A proline, set in a loop between two strands, is the landmark of this site on a plasmid stabilization system protein from Gammaproteobacteria. Beside it the strands expose a largely hydrophobic surface, and a 68-residue minibinder lays its first two helices across it. The structures and binding outcomes described here are all predictions, with no affinity measurements behind them.

Target sequence: MILWEKDALEDRKRLYEFLYEFNPIAADKTDDLLVEKIKLLIEQPNMGAMKPNQKGRMLIIPDVSLLVLYHLDQANIKILRILHMKQKFPE

Starting binder: SEAQKAYNKDLKKLGEKVAEQVAKAKKEGKMSKENEEFVEILLDFAEDLAEEEGNEVAKEVVKKLKAQ

Modelled complex:
């Protein structure tokens, strides 16, 4: 089951709002891709590499320069944070 | 494994994009606090992966990010 921490929802909202200012279509596509990749964790919860101390894992979404921090708790996948590398100039 | 191969491919792609963006930002004298934190987190993660035997992709990513 996918569980979203409050901070992750805020990160997702801020990312969407940031992108929407420049390109509403890109904002929608990025959010769709984020959700799609997170849903893959249901089938492959260990696909993100483990951090030190085994307290979390990192999912990489390189096409949109995103990192998803998540934690496995038995059958639950807790999305902790969404991190984004912001570009200085249009691509 | 297939999962590990896919992860390393994504790590390499992201690492190359980030290294390029950092080089451009430093050449222009502009590197945001948020992007610095992103790079630090990515580098820390790549360093952990590079400690795994045979993970040459992670080692390459560490080298590229540190060269910036």
């Amino acid at each position: 089951m996918i569980l979203w921490e409050k901070d992750a929802l805020e990160d997702r909202k801020r990312l969407y709002e940031f992108l929407y200012e420049f390109n509403p279509i890109a904002a929608d596509k990025t959010d769709d891709l984020l959700v799609e990749k997170i849903k893959l964790l249901i089938e492959q919860p260990n696909m993100g590499a483990m951090k030190p101390n085994q307290k979390g894992r990192m999912l990489i979404i390189p096409d949109v320069s995103l990192l998803v921090l998540y934690h496995l708790d038995q059958a639950n996948i807790k999305i902790l944070r969404i991190l984004h590398m912001k570009q200085k100039f249009p691509e | 494994s297939e999962a590990q191969k896919a992860y390393n491919k994504d790590l390499k792609k992201l690492g190359e994009k980030v290294a390029e963006q950092v080089a451009k930002a430093k050449k222009e004298g502009k590197m945001s606090k948020e992007n610095e934190e992103f790079v630090e987190i990515l580098l820390d993660f790549a360093e952990d992966l590079a400690e795994e035997e045979g993970n040459e992709v992670a080692k390459e990513v560490v080298k590229k990010l540190k060269a910036q």

Binder helix 1 runs past that proline, target Pro62, and its neighbour Ile60, while helix 2 covers target Leu67, Leu83 and Met85. Each round mutates the parent, meaning the best binder so far.

Round 1 tries Gln21Lys in helix 1, and predicted affinity is essentially unchanged. The lysine keeps the glutamine's contacts with target Met85 and Gln87 and adds a hydrogen bond to target Ser65. Binder Lys17 loses its own bond to that serine, so this looks like one donor replacing another. The parent stays.

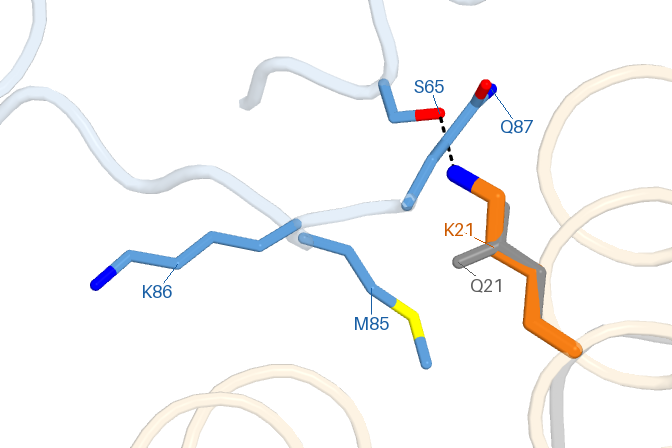
Gln21Lys near target Ser65, Met85 and Gln87, with the old side chain gray, the new one orange and target residues blue. Each close-up shows one of several predicted models, with close polar atoms joined by dashes; the text counts only contacts that most of the models share.

Round 2 puts Phe45Trp into helix 2; it ranks level with the parent and is not kept. The phenylalanine rests against target Ala49, Lys51 and Met58. The larger indole leaves Ala49 and reaches target Arg57 and Leu69, covering different surface for no evident benefit.

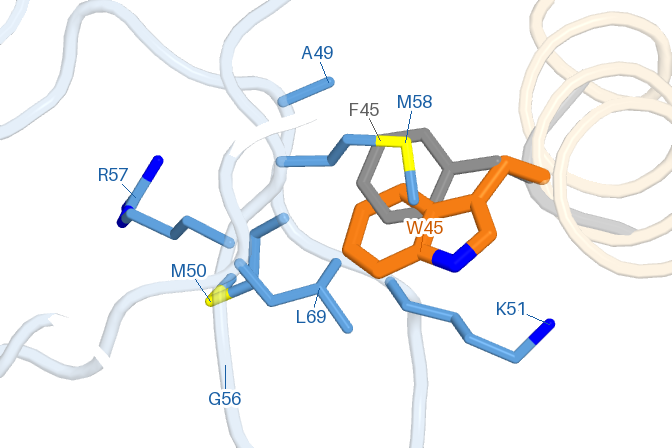
Phe45Trp with target Ala49, Lys51, Arg57, Met58 and Leu69.

In round 3, Leu42Phe in helix 2 is predicted to bind more tightly. Both side chains sit on target Leu67, and the ring may simply cover that hydrophobic strand residue more fully. Elsewhere, binder Glu34 gains a salt bridge to target Arg14, while binder Lys17 loses its bond to target Ser65 and binder Val39 leaves target Met85. Phe42 is carried forward.

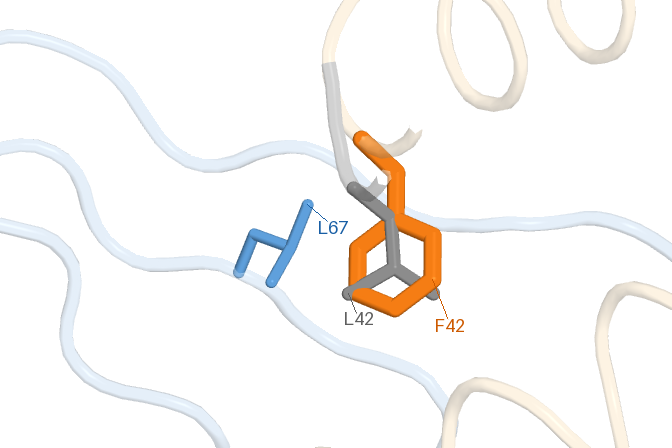
Leu42Phe beside target Leu67.

Round 4 combines Lys13Asn, Leu14Phe, Gln21Met and Asn35Asp, and predicted affinity falls sharply. Binder Asn13 has neither the lysine's contact with target Pro62 nor its salt bridge to Asp63, and binder Lys17 loses its bond to the Asp63 backbone. There are gains: binder Phe14 reaches target Met85, Met21 touches target Gln87, and Asp35 trades target Met85 for a bond to the Gln87 backbone. A loosened hold on the proline loop plausibly outweighs them, though no single mutation can be blamed. The set is dropped.

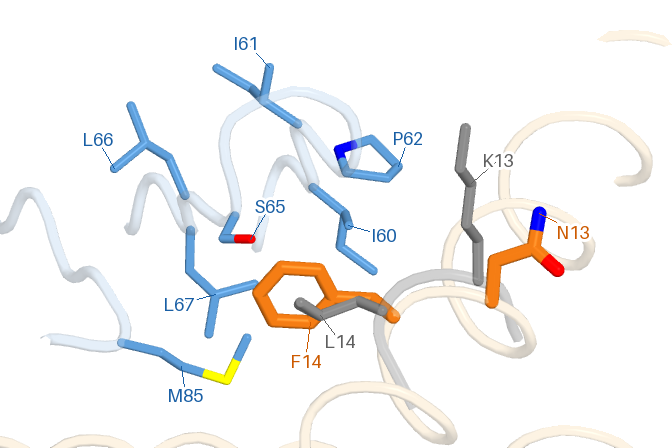
Leu14Phe and Lys13Asn with target Ile60, Pro62, Ser65, Leu67 and Met85.

Round 5 combines Ala3Met, Leu14Met, Gln21Leu and Glu34Asp, and the design scores above the parent. Near the start of helix 1, Met3 reaches target Gln44 and Met47, where alanine had no lasting contact. Binder Met14 keeps target Ile60, Pro62 and Ser65 but gives up Leu67, and Leu21 offers target Met85 a nonpolar partner in place of an amide.

In helix 2, Asp34 pairs with target Lys86 as well as Arg14, Glu37 gains a salt bridge to target Arg81, and Asn35 leaves target Met85. Binder Lys17 switches a hydrogen bond from the target's Asp63 backbone to Ser65. Both hydrophobic coverage and charge pairing could contribute, and all four mutations enter the parent together.

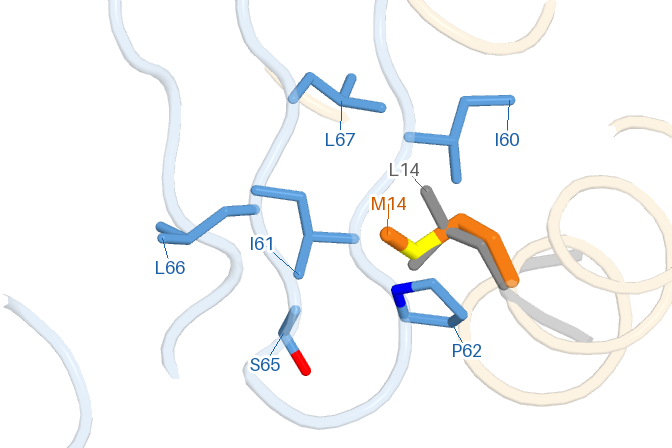
Leu14Met among target Ile60, Pro62, Ser65 and Leu67.

Round 6 makes Phe45Ala, with no appreciable effect on predicted binding. Alanine still touches target Met58 but loses Ala49 and Lys51, while binder Phe38 picks up target Leu66. Since neither enlarging nor removing the ring matters much, position 45 is probably not an anchor. The parent keeps its phenylalanine.

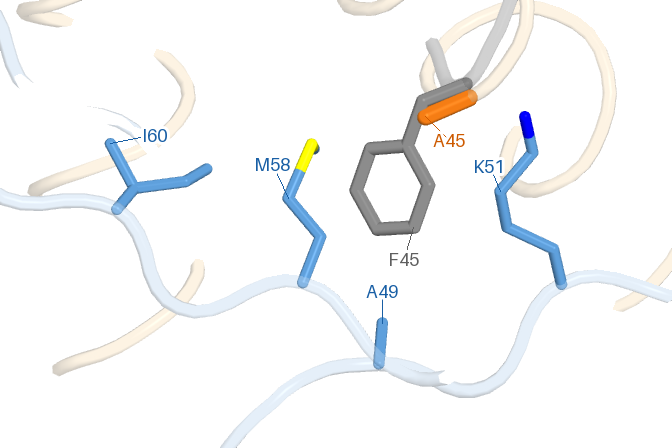
Phe45Ala facing target Ala49, Lys51 and Met58.

Ser32Lys, in round 7, scores about the same as the parent and is left behind. In the loop before helix 2, the serine has no persistent target partner, and the lysine only grazes target Glu91. Such exposed, fleeting charge pairs are generally worth little. Binder Glu37 also loses its bridge to target Arg81.

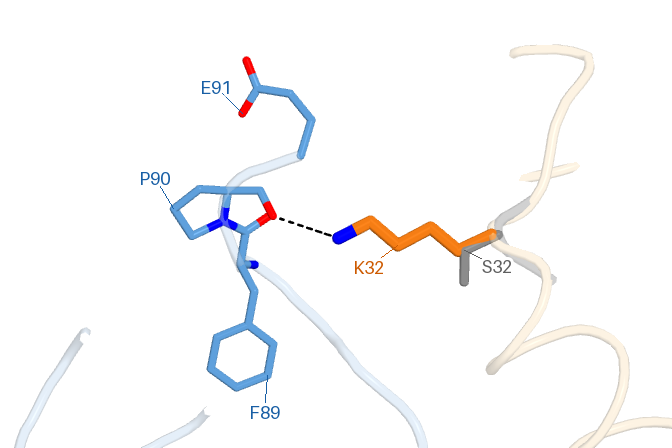
Ser32Lys near target Phe89, Pro90 and Glu91.

Round 8 reverts one position with Asp34Glu, and the ranking hardly moves. The aspartate's bridges to target Arg14 and Lys86 both disappear, as does the one from binder Glu37 to target Arg81. That suggests these salt bridges add little, and that Glu34Asp is not the main source of the gain in round 5. Asp34 stays.

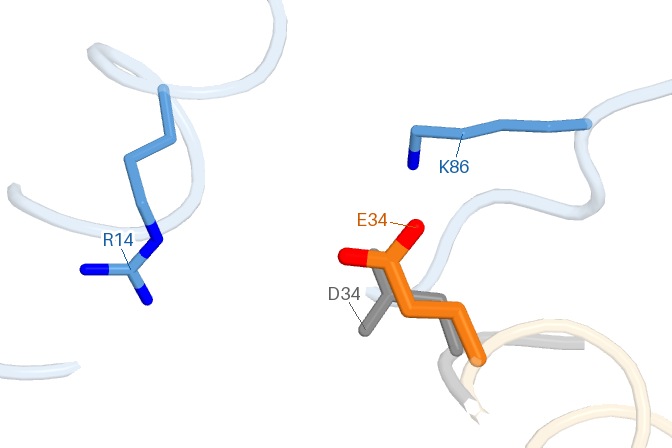
Asp34Glu with target Arg14 and Lys86.

Round 9 tries Asp34Pro, which neither improves nor impairs predicted binding. Proline forms no salt bridges and just brushes target Lys86. Binder Tyr7 and Leu49 leave target Ala49, binder Glu37 parts from target Arg81, and binder Phe45 gains target Met50. Proline is often tolerated in a helix's first turn, which may explain why it does no harm here. The parent is unchanged.

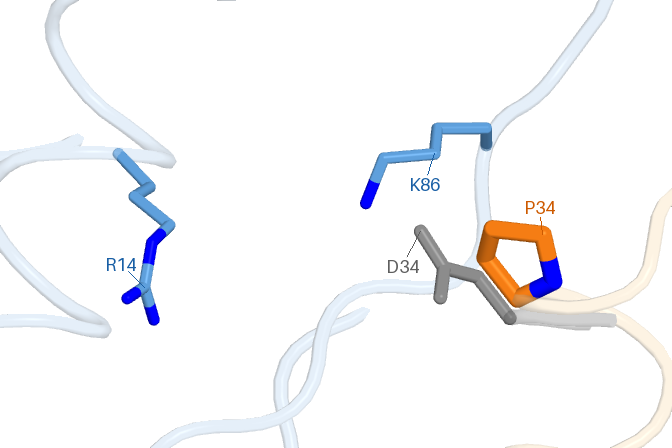
Asp34Pro with target Arg14 and Lys86.

Round 10 pairs Asp10Lys with Lys13Trp in helix 1, and predicted affinity holds steady. Binder Lys10 keeps the contacts with target Ile60 and Pro62, although it brings a positive charge near target Lys37. Binder Trp13 gives up the salt bridge but still lies against target Pro62 and Asp63, so covering this loop may matter more than pairing with its charge. Binder Met3 loses both target contacts, and Asp34 settles against target Lys86. Neither mutation is kept.

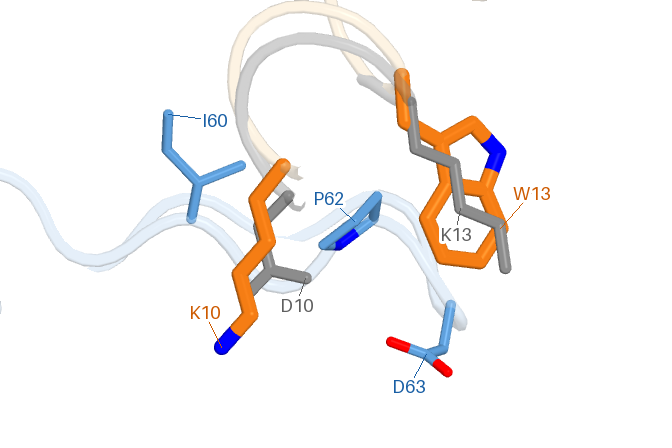
Asp10Lys and Lys13Trp around target Ile60, Pro62 and Asp63.

With Ile41Thr and Lys64Leu in round 11, predicted affinity rises. In helix 2, the isoleucine touches only target Leu83, whereas threonine touches Leu69 too. Binder Glu37 now meets target Leu83 and binder Phe38 meets target Leu66, so the smaller side chain may let the helix sit closer to the strands. Position 64, in helix 3, has no stable target contact before or after, but leucine could affect the binder's own fold. Both mutations join the parent.

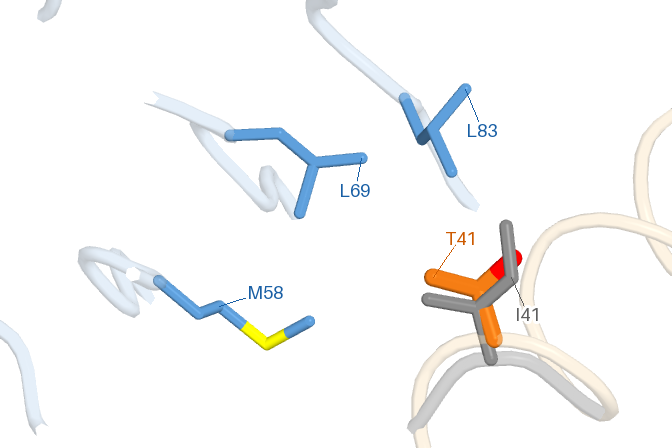
Ile41Thr with target Met58, Leu69 and Leu83.

Round 12 brings Met14Phe, Lys24Met, Phe45Met and Glu52Asn, and the result ranks far worse. Binder Phe14 has the same partners as the methionine, but its neighbours let go: Asp10 of target Ile60, Lys13 of target Pro62, and Lys17 of target Ser65. The rigid ring may be displacing helix 1.

The mutations at 24 and 52 also remove a glancing contact with target Lys88 and a contact with target Pro52. Binder Met45 shifts from target Ala49 and Lys51 toward Lys55, Arg57 and Leu69. New contacts from binder Asp44 to target Lys55 and from binder Phe42 to target Met58 do not compensate, and the parent stands.

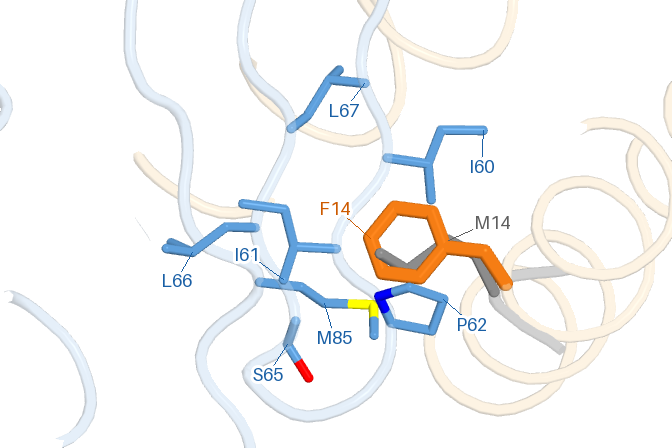
Met14Phe with target Ile60, Pro62, Ser65 and Leu67.

Round 13 introduces Leu11Val, Lys13Arg, Leu21Ser and Phe45Arg, and is predicted to bind much more weakly. In the parent these positions cover target Ile60, the Pro62 loop, Met85 and the Met58 patch, respectively. The mutant cannot be placed reliably on the target, so there are no new contacts to explain the result. Shrinking or making polar three hydrophobic side chains at once is a plausible cause. None is retained.

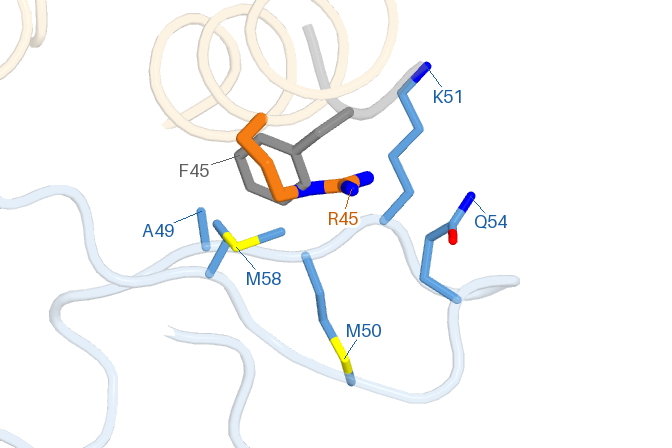
Phe45Arg with target Ala49, Lys51 and Met58.

In round 14, Glu36Lys leaves predicted affinity where it was and is not adopted. Neither side chain engages the target from this helix 2 position, which presumably makes the charge reversal harmless.

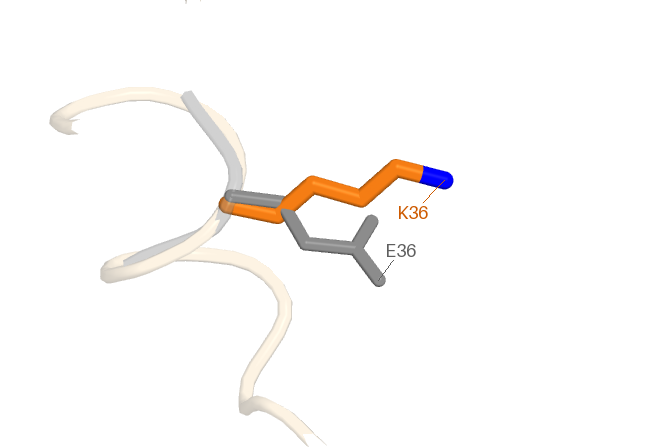
Glu36Lys, with no target residue near enough to draw.

Round 15 repeats Asp34Glu on the current parent, and again the two rank alike. This time glutamate keeps both bridges to target Arg14 and Lys86. The outcome is the same with the bridges as it was without them in round 8, which supports a minor role for them. Asp34 remains.

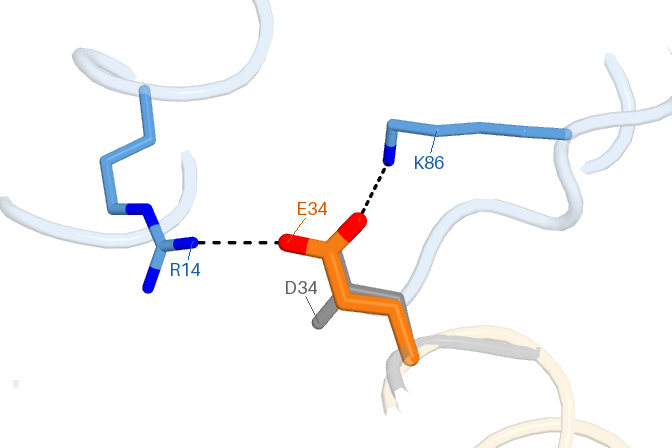
Asp34Glu beside target Arg14 and Lys86.

Round 16 combines Lys13Glu, Met14Phe, Lys17Glu and Ala46Leu; it scores far below the parent and is discarded. Binder Glu13 loses target Pro62 and Asp63, and Glu17 merely skims target Ser65, where lysine bonded to both that serine and the Pro62 backbone. Two new carboxylates near target Asp63 are probably repelled. Binder Phe14 adds target Leu66 and Leu67, while position 46 stays off the interface. Binder Asp10, Asp34 and Asn35 also lose contacts with target Ile60, Arg14 and Lys86, respectively. The effects of charge and bulk cannot be separated here.

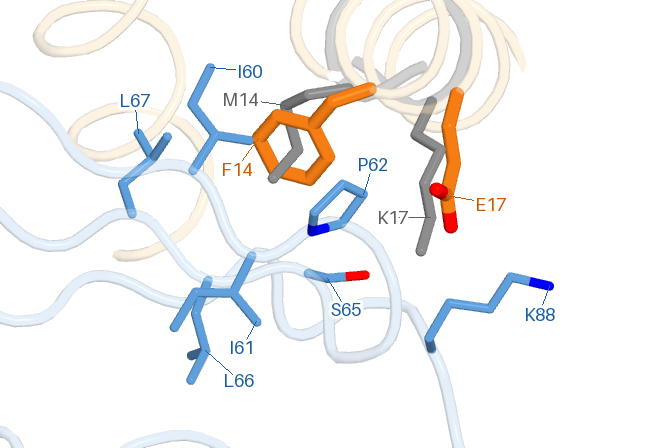
Met14Phe and Lys17Glu with target Ile60, Pro62, Ser65, Leu66 and Leu67.

The best design overall comes from round 11, and carries Ala3Met, Leu14Met, Gln21Leu, Glu34Asp, Ile41Thr, Leu42Phe and Lys64Leu. It ranks far better than the starting binder, and its interface is predicted with confidence.

Final binder: SEMQKAYNKDLKKMGEKVAELVAKAKKEGKMSKDNEEFVETFLDFAEDLAEEEGNEVAKEVVKLLKAQ

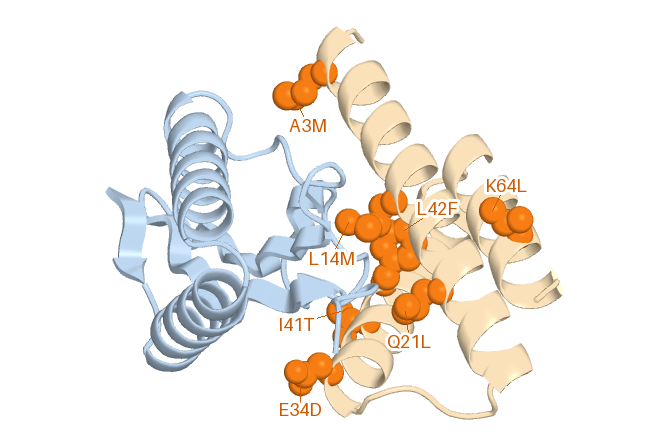
The final complex, with the target pale blue, the binder pale orange and side chains that differ from the start as orange spheres.

Against this target, the predictions favor hydrophobic coverage of the strands. From binder helix 1, Tyr7 and Leu11 cover target Ile60, a flexible Met14 lies against target Ile60 and Pro62, and Val18 and Leu21 meet target Met85. From helix 2, Phe38 spans target Leu67, Leu83 and Met85, with a small threonine at 41 and an aromatic ring at 42. Only Phe42 shows a benefit in isolation; Tyr7 and Phe38 are never mutated, so their importance is inferred from contacts.

The predictions also favor holding the target's Pro62 loop, with a side chain at binder position 13 long enough to lie on it and a hydrogen-bond donor such as lysine at 17. Binder positions 32, 34, 36 and 45 tolerate the single mutations tried, and the peripheral salt bridges seem dispensable. The things to avoid, all inferred from combined mutations, are phenylalanine at 14, acidic residues at 13 and 17, and stripping several hydrophobic contacts at once.